An antibody Fv against a bacterial thioredoxin-like fold protein

A glutamate projected from a helix of the target, a bacterial thioredoxin-like fold domain-containing protein, and the starting antibody surrounded it with light-chain threonine, arginine and tyrosine side chains. The heavy chain covered the following loop and the strands beside it. Every structure and every effect on binding described here was a computed prediction rather than a measurement.

Target sequence: MSNIVEIYSAGCPACESTINLVNEVACDNCEISVLDMNDKKVSMRAKELGIARVPAVVVNGKLAECCQVKGPTAEGLKAAGIGGK

Starting antibody: VH: EVQLLESGGGLVQPGGSLRLSCAASGFTLRSKAMSWVRQAPGKGLEWVSSIQGARDITYYADSVKGRFTISRDNSKNTLYLQMNSLRAEDTAVYYCARLQVPRGGSPRHAPVWGQGTTVTVSS VL: QAVLTQPASLSASPGASASLTCTLRSGISVGDYTIYWYQQKPGSPPQYLLRYYTDEYKQQGSGVPSRFSGSKDASANAGILLISGLQSEDEADYYCMIQRLTSYVFGGGTKLTVL

The two are predicted to dock like this:
């Protein structure tokens, strides 16, 4: 079963580093999508998920707590289920 | 063995349309980030379009937005590029590619390119 | 203004080293990006070589000789592909690539000649 990882981004430096860190940490069965907040459908989805700021990482439909306040770390992403084997 | 094989290239007049196909083997296309990249004669590589995720989210270079459509048929494990309103500057070799994958060490999970298919847009 | 800049050509002798640069434009930082490197020989599609984010997060492509390595020069805002012990078969075009938001961006490519 693949883990579905969605990264909500507006193109800021923190967003860019998050995308690249997620890609480096994610396991073989993680399927990663970058979602552009400038797309109205994406921003509406973000509101539905309670996303207040970007970058935001959503794993299997649930907003990852690692990445809302402190920004992403490898440890936080793994705790959210992204870096497993 | 992971392979990508493009087809559907050819000679077409400006304003015409062409549909490229990319058959994938050795991995499943579903939800993977897949791209089309082109290379004009004697020029460098230019990203054209990508499709990603379980929702088939699509993105396009500004130079092709509104004219090209990327899609895939997961039951046939095939990626497509529908090219409309073709222009001379669209002349290139078109590559199907998986440009990056999450952490890998396995050939099954590394970036891979197809052999390319040539599109020539000329009167 | 190009997002990624590579020198158009570079020459080096067999057995020497070549250092290929991929410089990011001002306003974006090499530290935020994984730099992907591809090799392309005449008449052939590009082939993946390696990627480099940090020393902890990097990957050598399968079958790619260890004499190919990636790094970054933060002061120059650049990704680096180092090829040591150059062989005639290393003569090729080399492209760097990054992902920016939802797009992929390639450098213009460097033609490496081994004389």
């Amino acid at each position: 079963m693949s883990n579905i990882v969605e990264i909500y981004s507006a193109g800021c430096p923190a967003c860019e580093s998050t995308i690249n860190l997620v890609n480096e940490v994610a396991c073989d069965n993680c399927e990663i999508s970058v979602l552009d907040m400038n797309d109205k459908k994406v921003s509406m989805r973000a509101k539905e998920l309670g996303i207040a700021r970007v970058p935001a990482v959503v794993v299997n439909g649930k907003l990852a707590e690692c990445c809302q306040v402190k920004g992403p770390t490898a440890e936080g992403l793994k705790a959210a289920g992204i870096g497993g084997k | 063995e992971v392979q990508l094989l493009e087809s559907g290239g050819g000679l077409v007049q400006p304003g015409g349309s062409l549909r490229l196909s990319c058959a994938a083997s050795g991995f499943t296309l579903r939800s993977k980030a897949m791209s089309w990249v082109r290379q004009a004669p004697g020029k460098g590589l230019e990203w054209v379009s990508s499709i990603q995720g379980a929702r088939d989210i699509t993105y396009y270079a500004d130079s092709v937005k509104g004219r090209f459509t990327i899609s895939r048929d997961n039951s046939k494990n095939t990626l497509y590029l529908q090219m409309n309103s073709l222009r001379a500057e669209d002349t290139a070799v078109y590559y199907c590619a998986r440009l990056q994958v999450p952490r890998g060490g396995s050939p099954r999970h590394a970036p891979v390119w197809g052999q390319g298919t040539t599109v020539t847009v000329s009167s | 203004q190009a997002v990624l800049t590579q020198p158009a050509s570079l020459s080096a002798s067999p057995g020497a080293s070549a250092s290929l640069t991929c410089t990011l434009r001002s306003g974006i930082s090499v530290g935020d990006y994984t730099i992907y490197w591809y090799q392309q020989k005449p008449g052939s599609p590009p082939q993946y070589l390696l990627r480099y984010y940090t020393d902890e997060y990097k990957q050598q492509g399968s079958g790619v000789p260890s004499r190919f390595s990636g790094s970054k020069d933060a002061s120059a805002n650049a990704g680096i592909l180092l090829i040591s012990g150059l062989q005639s078969e290393d003569e090729a075009d080399y492209y760097c690539m990054i992902q920016r938001l939802t797009s992929y961006v390639f450098g213009g490519g460097t033609k490496l000649t081994v004389l």

Residues were numbered sequentially along each chain. Each candidate was made from and compared with the baseline, the best design up to that point.

The first candidate had glycine in place of heavy-chain Arg103, arginine in place of light-chain Thr34 and glycine in place of light-chain Leu101. It was predicted to bind more tightly and became the baseline. Where threonine had hydrogen-bonded to the target's Glu24, the longer arginine formed a salt bridge and lay along Asn20, Asn23 and Glu24. Both glycines gave up packing but kept their backbone hydrogen bonds, to target Asn23 and Glu16 respectively. No single replacement could be credited.

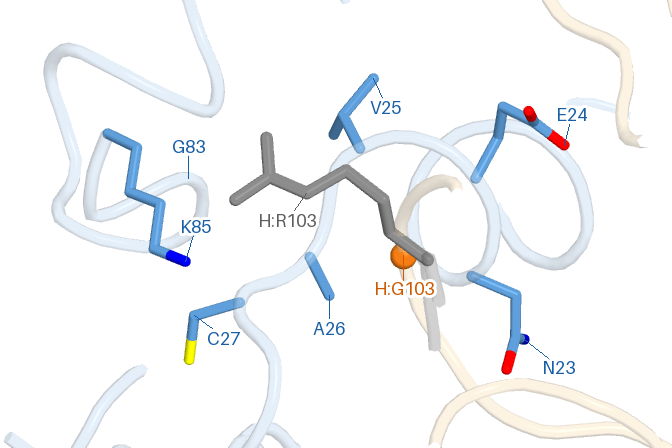
Glycine in place of heavy-chain Arg103 near target Asn23 and Ala26, with the old side chain gray, the new residue orange and the target blue. These views use one predicted model apiece and draw its polar contacts as dashes; some don't hold up in repeat predictions, and the text doesn't count them.

A variant with glutamine in place of heavy-chain Pro102, asparagine in place of heavy-chain Gly104 and valine in place of light-chain Gln99 was computed to bind less tightly. New hydrogen bonds reached the target's Cys30 backbone and Asp28, but light-chain Arg34 lost its salt bridge to target Glu24, which may have outweighed them.

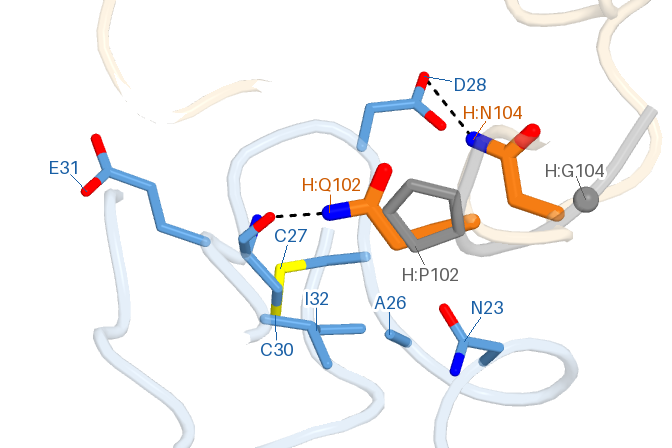
Glutamine and asparagine in place of heavy-chain Pro102 and Gly104, near target Asp28, Cys30 and Ile32.

Lysine in place of heavy-chain Arg55 was predicted to be neutral. The arginine had paired with target Glu6 while lying close to target Arg45, whereas lysine made no lasting contact. An attraction and a repulsion were perhaps removed together.

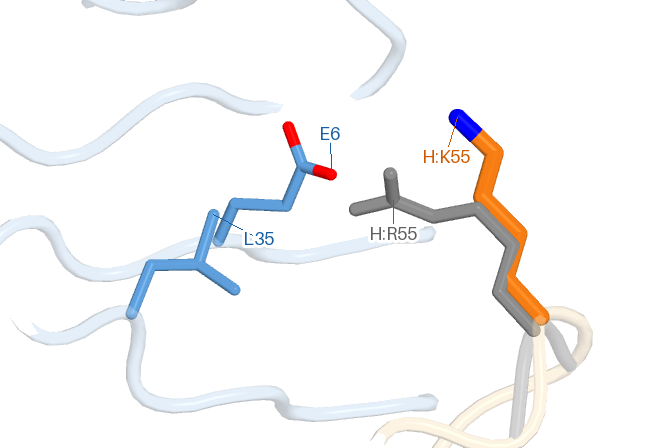
Lysine in place of heavy-chain Arg55, near target Glu6 and Leu35.

With threonine in place of heavy-chain Pro102 and arginine in place of heavy-chain Gly104, the modelled complex appeared as stable as the baseline. Threonine traded proline's contact with target Ile32 for one with Ala26 and a hydrogen bond to the Cys27 backbone. The arginine, like the glycine, only grazed target Glu24.

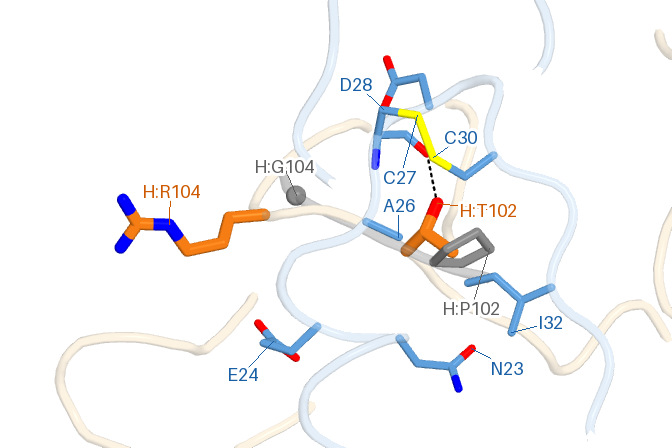
Threonine and arginine in place of heavy-chain Pro102 and Gly104, near target Glu24, Ala26 and Cys27.

Isoleucine in place of heavy-chain Gly53, with histidine in place of light-chain Arg34, left predicted binding far weaker. The antibody could not be placed reliably on the target, so no new contacts explained the result. Histidine, shorter and mostly uncharged, would be a poorer partner for target Glu24, but the bulky isoleucine could also have been responsible.

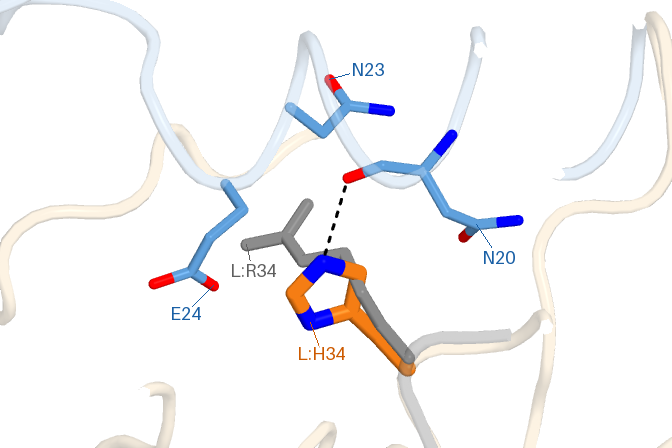
Histidine in place of light-chain Arg34, near target Asn20, Asn23 and Glu24.

The candidate with phenylalanine in place of light-chain Tyr57 was expected to bind about as tightly as the baseline. The ring still rested on target Glu24 and Val25 and also reached Ala74, suggesting that the hydroxyl had contributed little.

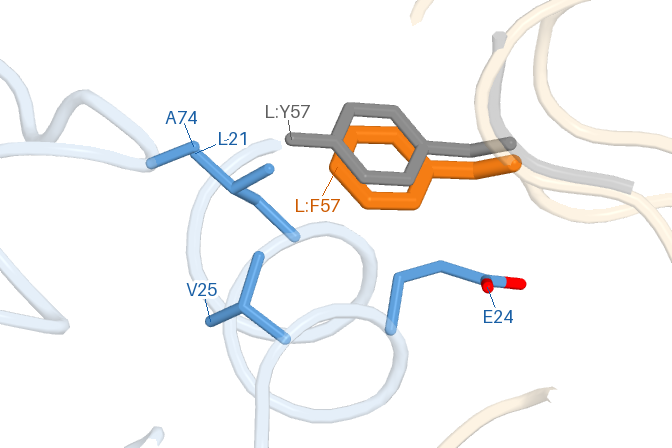
Phenylalanine in place of light-chain Tyr57, near target Glu24, Val25 and Ala74.

In the heavy chain, glutamate in place of Gln52 and arginine in place of His109 were together predicted to be neutral. Glutamate stayed against target Ser33 and hydrogen-bonded to the Val34 backbone, while arginine formed a salt bridge with target Asp28. Histidine had already bonded to that aspartate, so the exchange may have added little.

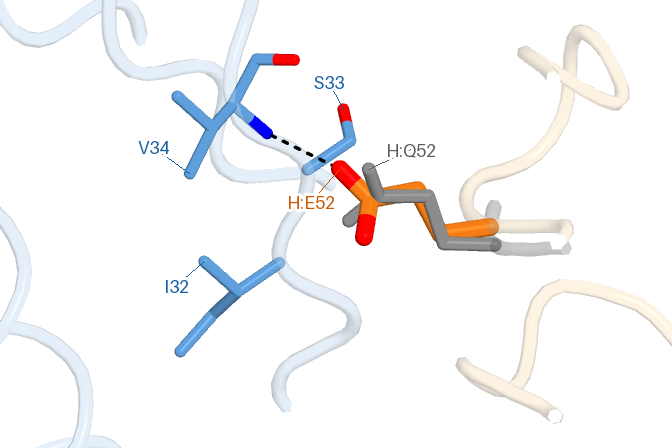
Glutamate in place of heavy-chain Gln52, near target Ser33 and Val34.

Carrying arginine in place of heavy-chain Gln52, serine in place of heavy-chain Arg55 and alanine in place of light-chain Tyr57, the computed complex seemed about as stable as the baseline. Arginine exchanged packing on target Ser33 for a hydrogen bond to the Ile32 backbone. Serine, like the earlier lysine, shed both the attraction to target Glu6 and the proximity to Arg45, and alanine still touched target Glu24 but not Val25.

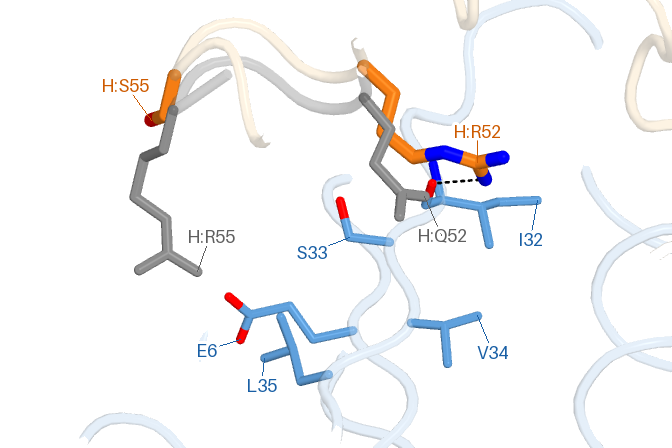
Arginine and serine in place of heavy-chain Gln52 and Arg55, near target Glu6, Ile32 and Ser33.

Serine in place of heavy-chain Gly105, with glycine in place of heavy-chain Ala110, tightened predicted binding, and both entered the baseline. Neither original residue had steadily touched the target, nor did the new glycine, but serine hydrogen-bonded to target Asp28. The loop also settled differently: heavy-chain Pro102 moved from target Ile32 to Ala26, heavy-chain Gly104 bonded to Ala26 backbone to backbone, and heavy-chain His109 stopped packing against Asp28. Either replacement might have encouraged this fit.

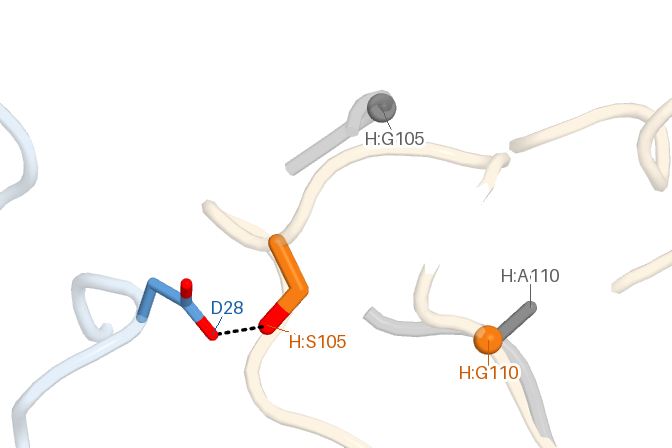
Serine and glycine in place of heavy-chain Gly105 and Ala110, with target Asp28 and the old antibody laid onto the new pose.

The variant with methionine in place of heavy-chain Ser31 was computed to bind more tightly and became the baseline. It gave up serine's hydrogen bond to target Glu31 but kept the packing there and reached Ile4. Heavy-chain Ala54 also met Ile4, and heavy-chain Lys32 formed a salt bridge with Glu31, although light-chain Thr102 left target Val34. Covering a hydrophobic strand residue while giving the glutamate a charged partner plausibly explained the gain.

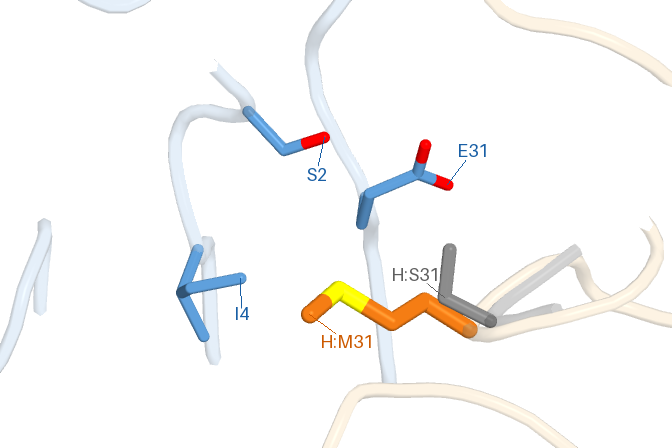
Methionine in place of heavy-chain Ser31, near target Ile4 and Glu31.

Alanine in place of heavy-chain Pro102, glutamate in place of heavy-chain Gly104 and aspartate in place of light-chain Gly101 were jointly predicted to be highly detrimental. Both heavy-chain positions kept their contacts with target Ala26. The aspartate hydrogen-bonded to target Ser9 but brought negative charge close to Glu16 and Asp36. Repulsion was a likely contributor, though it was not tested alone.

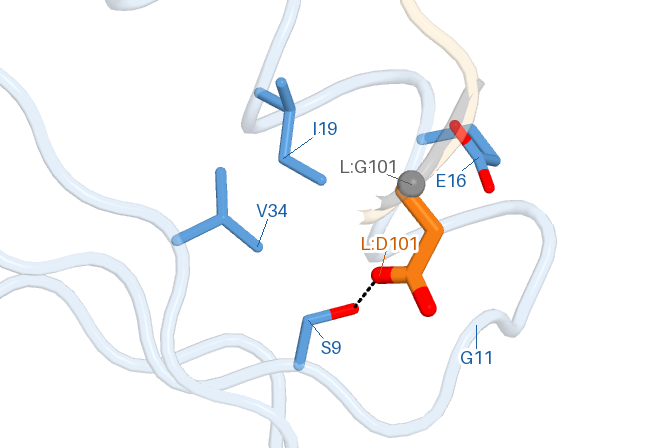
Aspartate in place of light-chain Gly101, near target Ser9 and Glu16.

With phenylalanine in place of light-chain Asp32, the modelled complex looked as stable as the baseline. The contact with target Ser17 and the backbone hydrogen bond to Asn20 survived, and the ring's added contact with Pro13 brought no evident benefit.

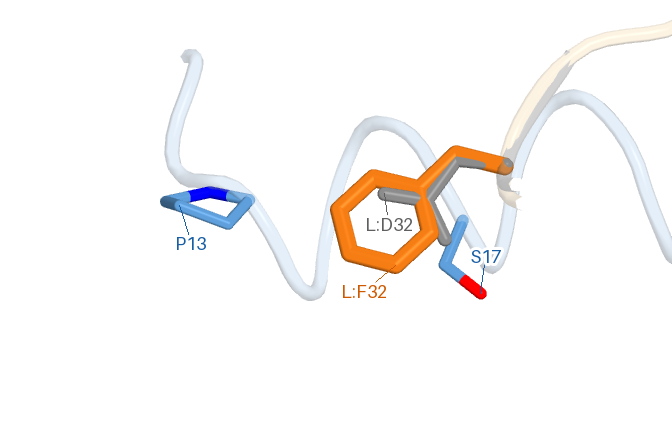
Phenylalanine in place of light-chain Asp32, near target Pro13 and Ser17.

Glycine in place of light-chain Asp32 left predicted binding about as tight. The contact with target Ser17 disappeared, while the backbone bond to Asn20 remained. Since acidic, aromatic and absent side chains fared alike, any contribution here probably came from the backbone.

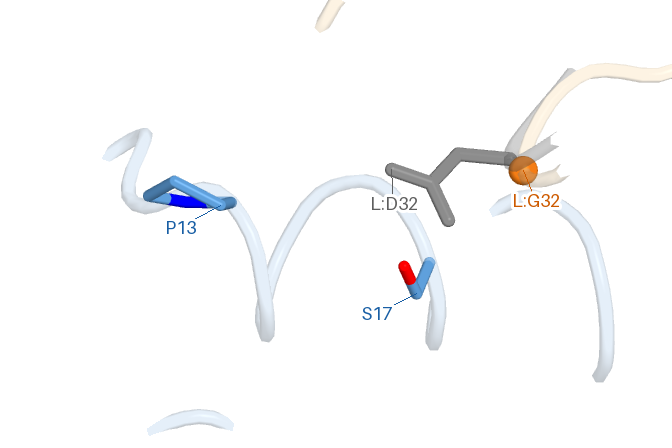
Glycine in place of light-chain Asp32, near target Pro13 and Ser17.

The candidate with asparagine in place of light-chain Arg34 and threonine in place of light-chain Gln99 was expected to bind far less tightly. Asparagine hydrogen-bonded to target Asn20 and Glu24 but lacked arginine's salt bridge and its reach to Asn23. Threonine lost glutamine's contact with target Ile19, and heavy-chain Gly103 and Gly104 lost their backbone bonds to the target. The new hydrogen bonds apparently could not offset these losses.

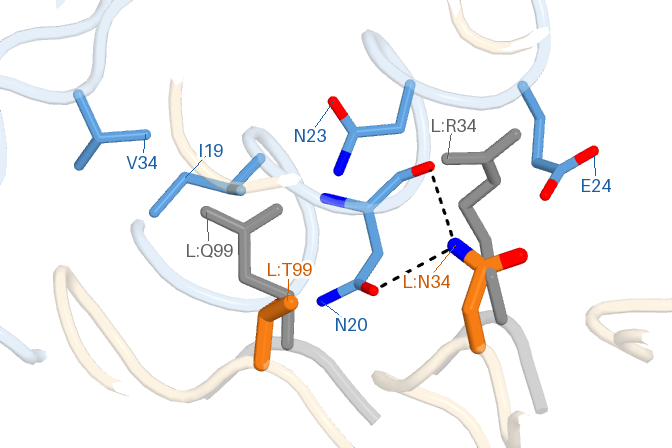
Asparagine and threonine in place of light-chain Arg34 and Gln99, near target Ile19, Asn20 and Glu24.

Applied to the heavy chain, threonine in place of Gly103 and methionine in place of Ser105 were predicted to be strongly detrimental. Threonine lost glycine's backbone bond to target Asn23, and methionine found no steady partner where serine had by then only brushed Asp28. Light-chain Arg34 also lost its salt bridge. Arginine at position 103 had made the backbone bond in the starting design, so threonine's branching may have mattered more than its size, though methionine's share remained unknown.

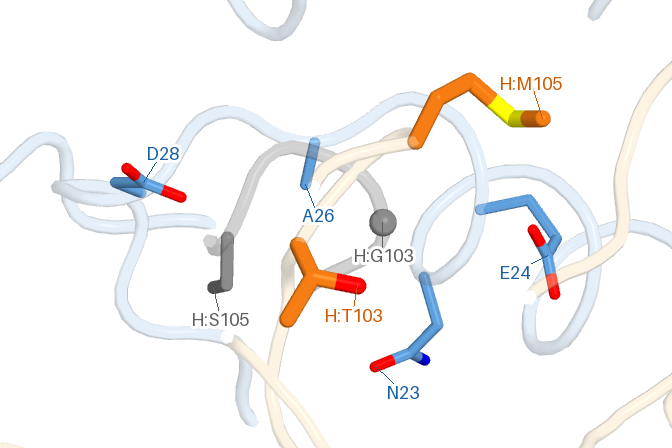
Threonine and methionine in place of heavy-chain Gly103 and Ser105, near target Asn23, Ala26 and Asp28.

The best design overall carried heavy-chain Met31, Gly103, Ser105 and Gly110 with light-chain Arg34 and Gly101. Its interface was modelled with confidence, and its predicted binding was far better than that of the starting antibody.

Final antibody: VH: EVQLLESGGGLVQPGGSLRLSCAASGFTLRMKAMSWVRQAPGKGLEWVSSIQGARDITYYADSVKGRFTISRDNSKNTLYLQMNSLRAEDTAVYYCARLQVPGGSSPRHGPVWGQGTTVTVSS VL: QAVLTQPASLSASPGASASLTCTLRSGISVGDYRIYWYQQKPGSPPQYLLRYYTDEYKQQGSGVPSRFSGSKDASANAGILLISGLQSEDEADYYCMIQRGTSYVFGGGTKLTVL

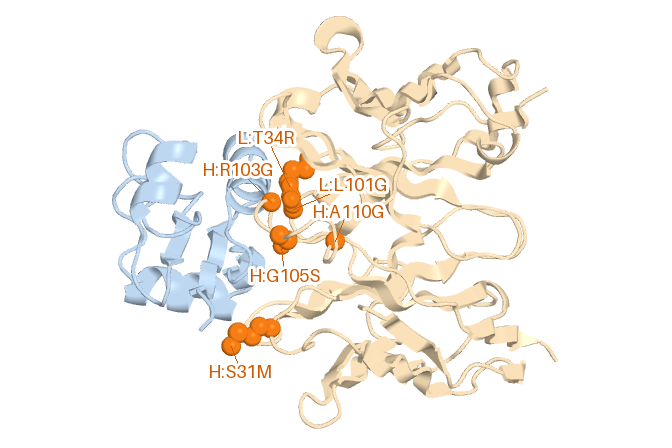
The final complex, with the target pale blue, the antibody pale orange and the side chains that differ from the start as orange spheres.

Along the target's helix, the predictions favored a long, positive side chain at light-chain position 34, lying across Asn20 and Asn23 and joining light-chain Arg51 in pairing with Glu24. On the strands, they favored a flexible hydrophobic residue at heavy-chain position 31 against target Ile4, with heavy-chain Lys32 beside target Glu31. Backbone hydrogen bonds supplied much of the rest, with glycines at heavy-chain positions 103 and 104 and light-chain position 101 meeting target Asn23, Ala26 and Glu16. Heavy-chain Ser105 and Gly110 were favored as a pair.

Heavy-chain positions 52, 55 and 109 and light-chain positions 32 and 57 tolerated the replacements tried, and extra contacts there did not improve predicted binding. The predictions disfavored combinations that broke the salt bridge from light-chain Arg34, brought an acidic side chain near target Glu16 and Asp36, or undid the heavy chain's backbone pairing with the end of the helix.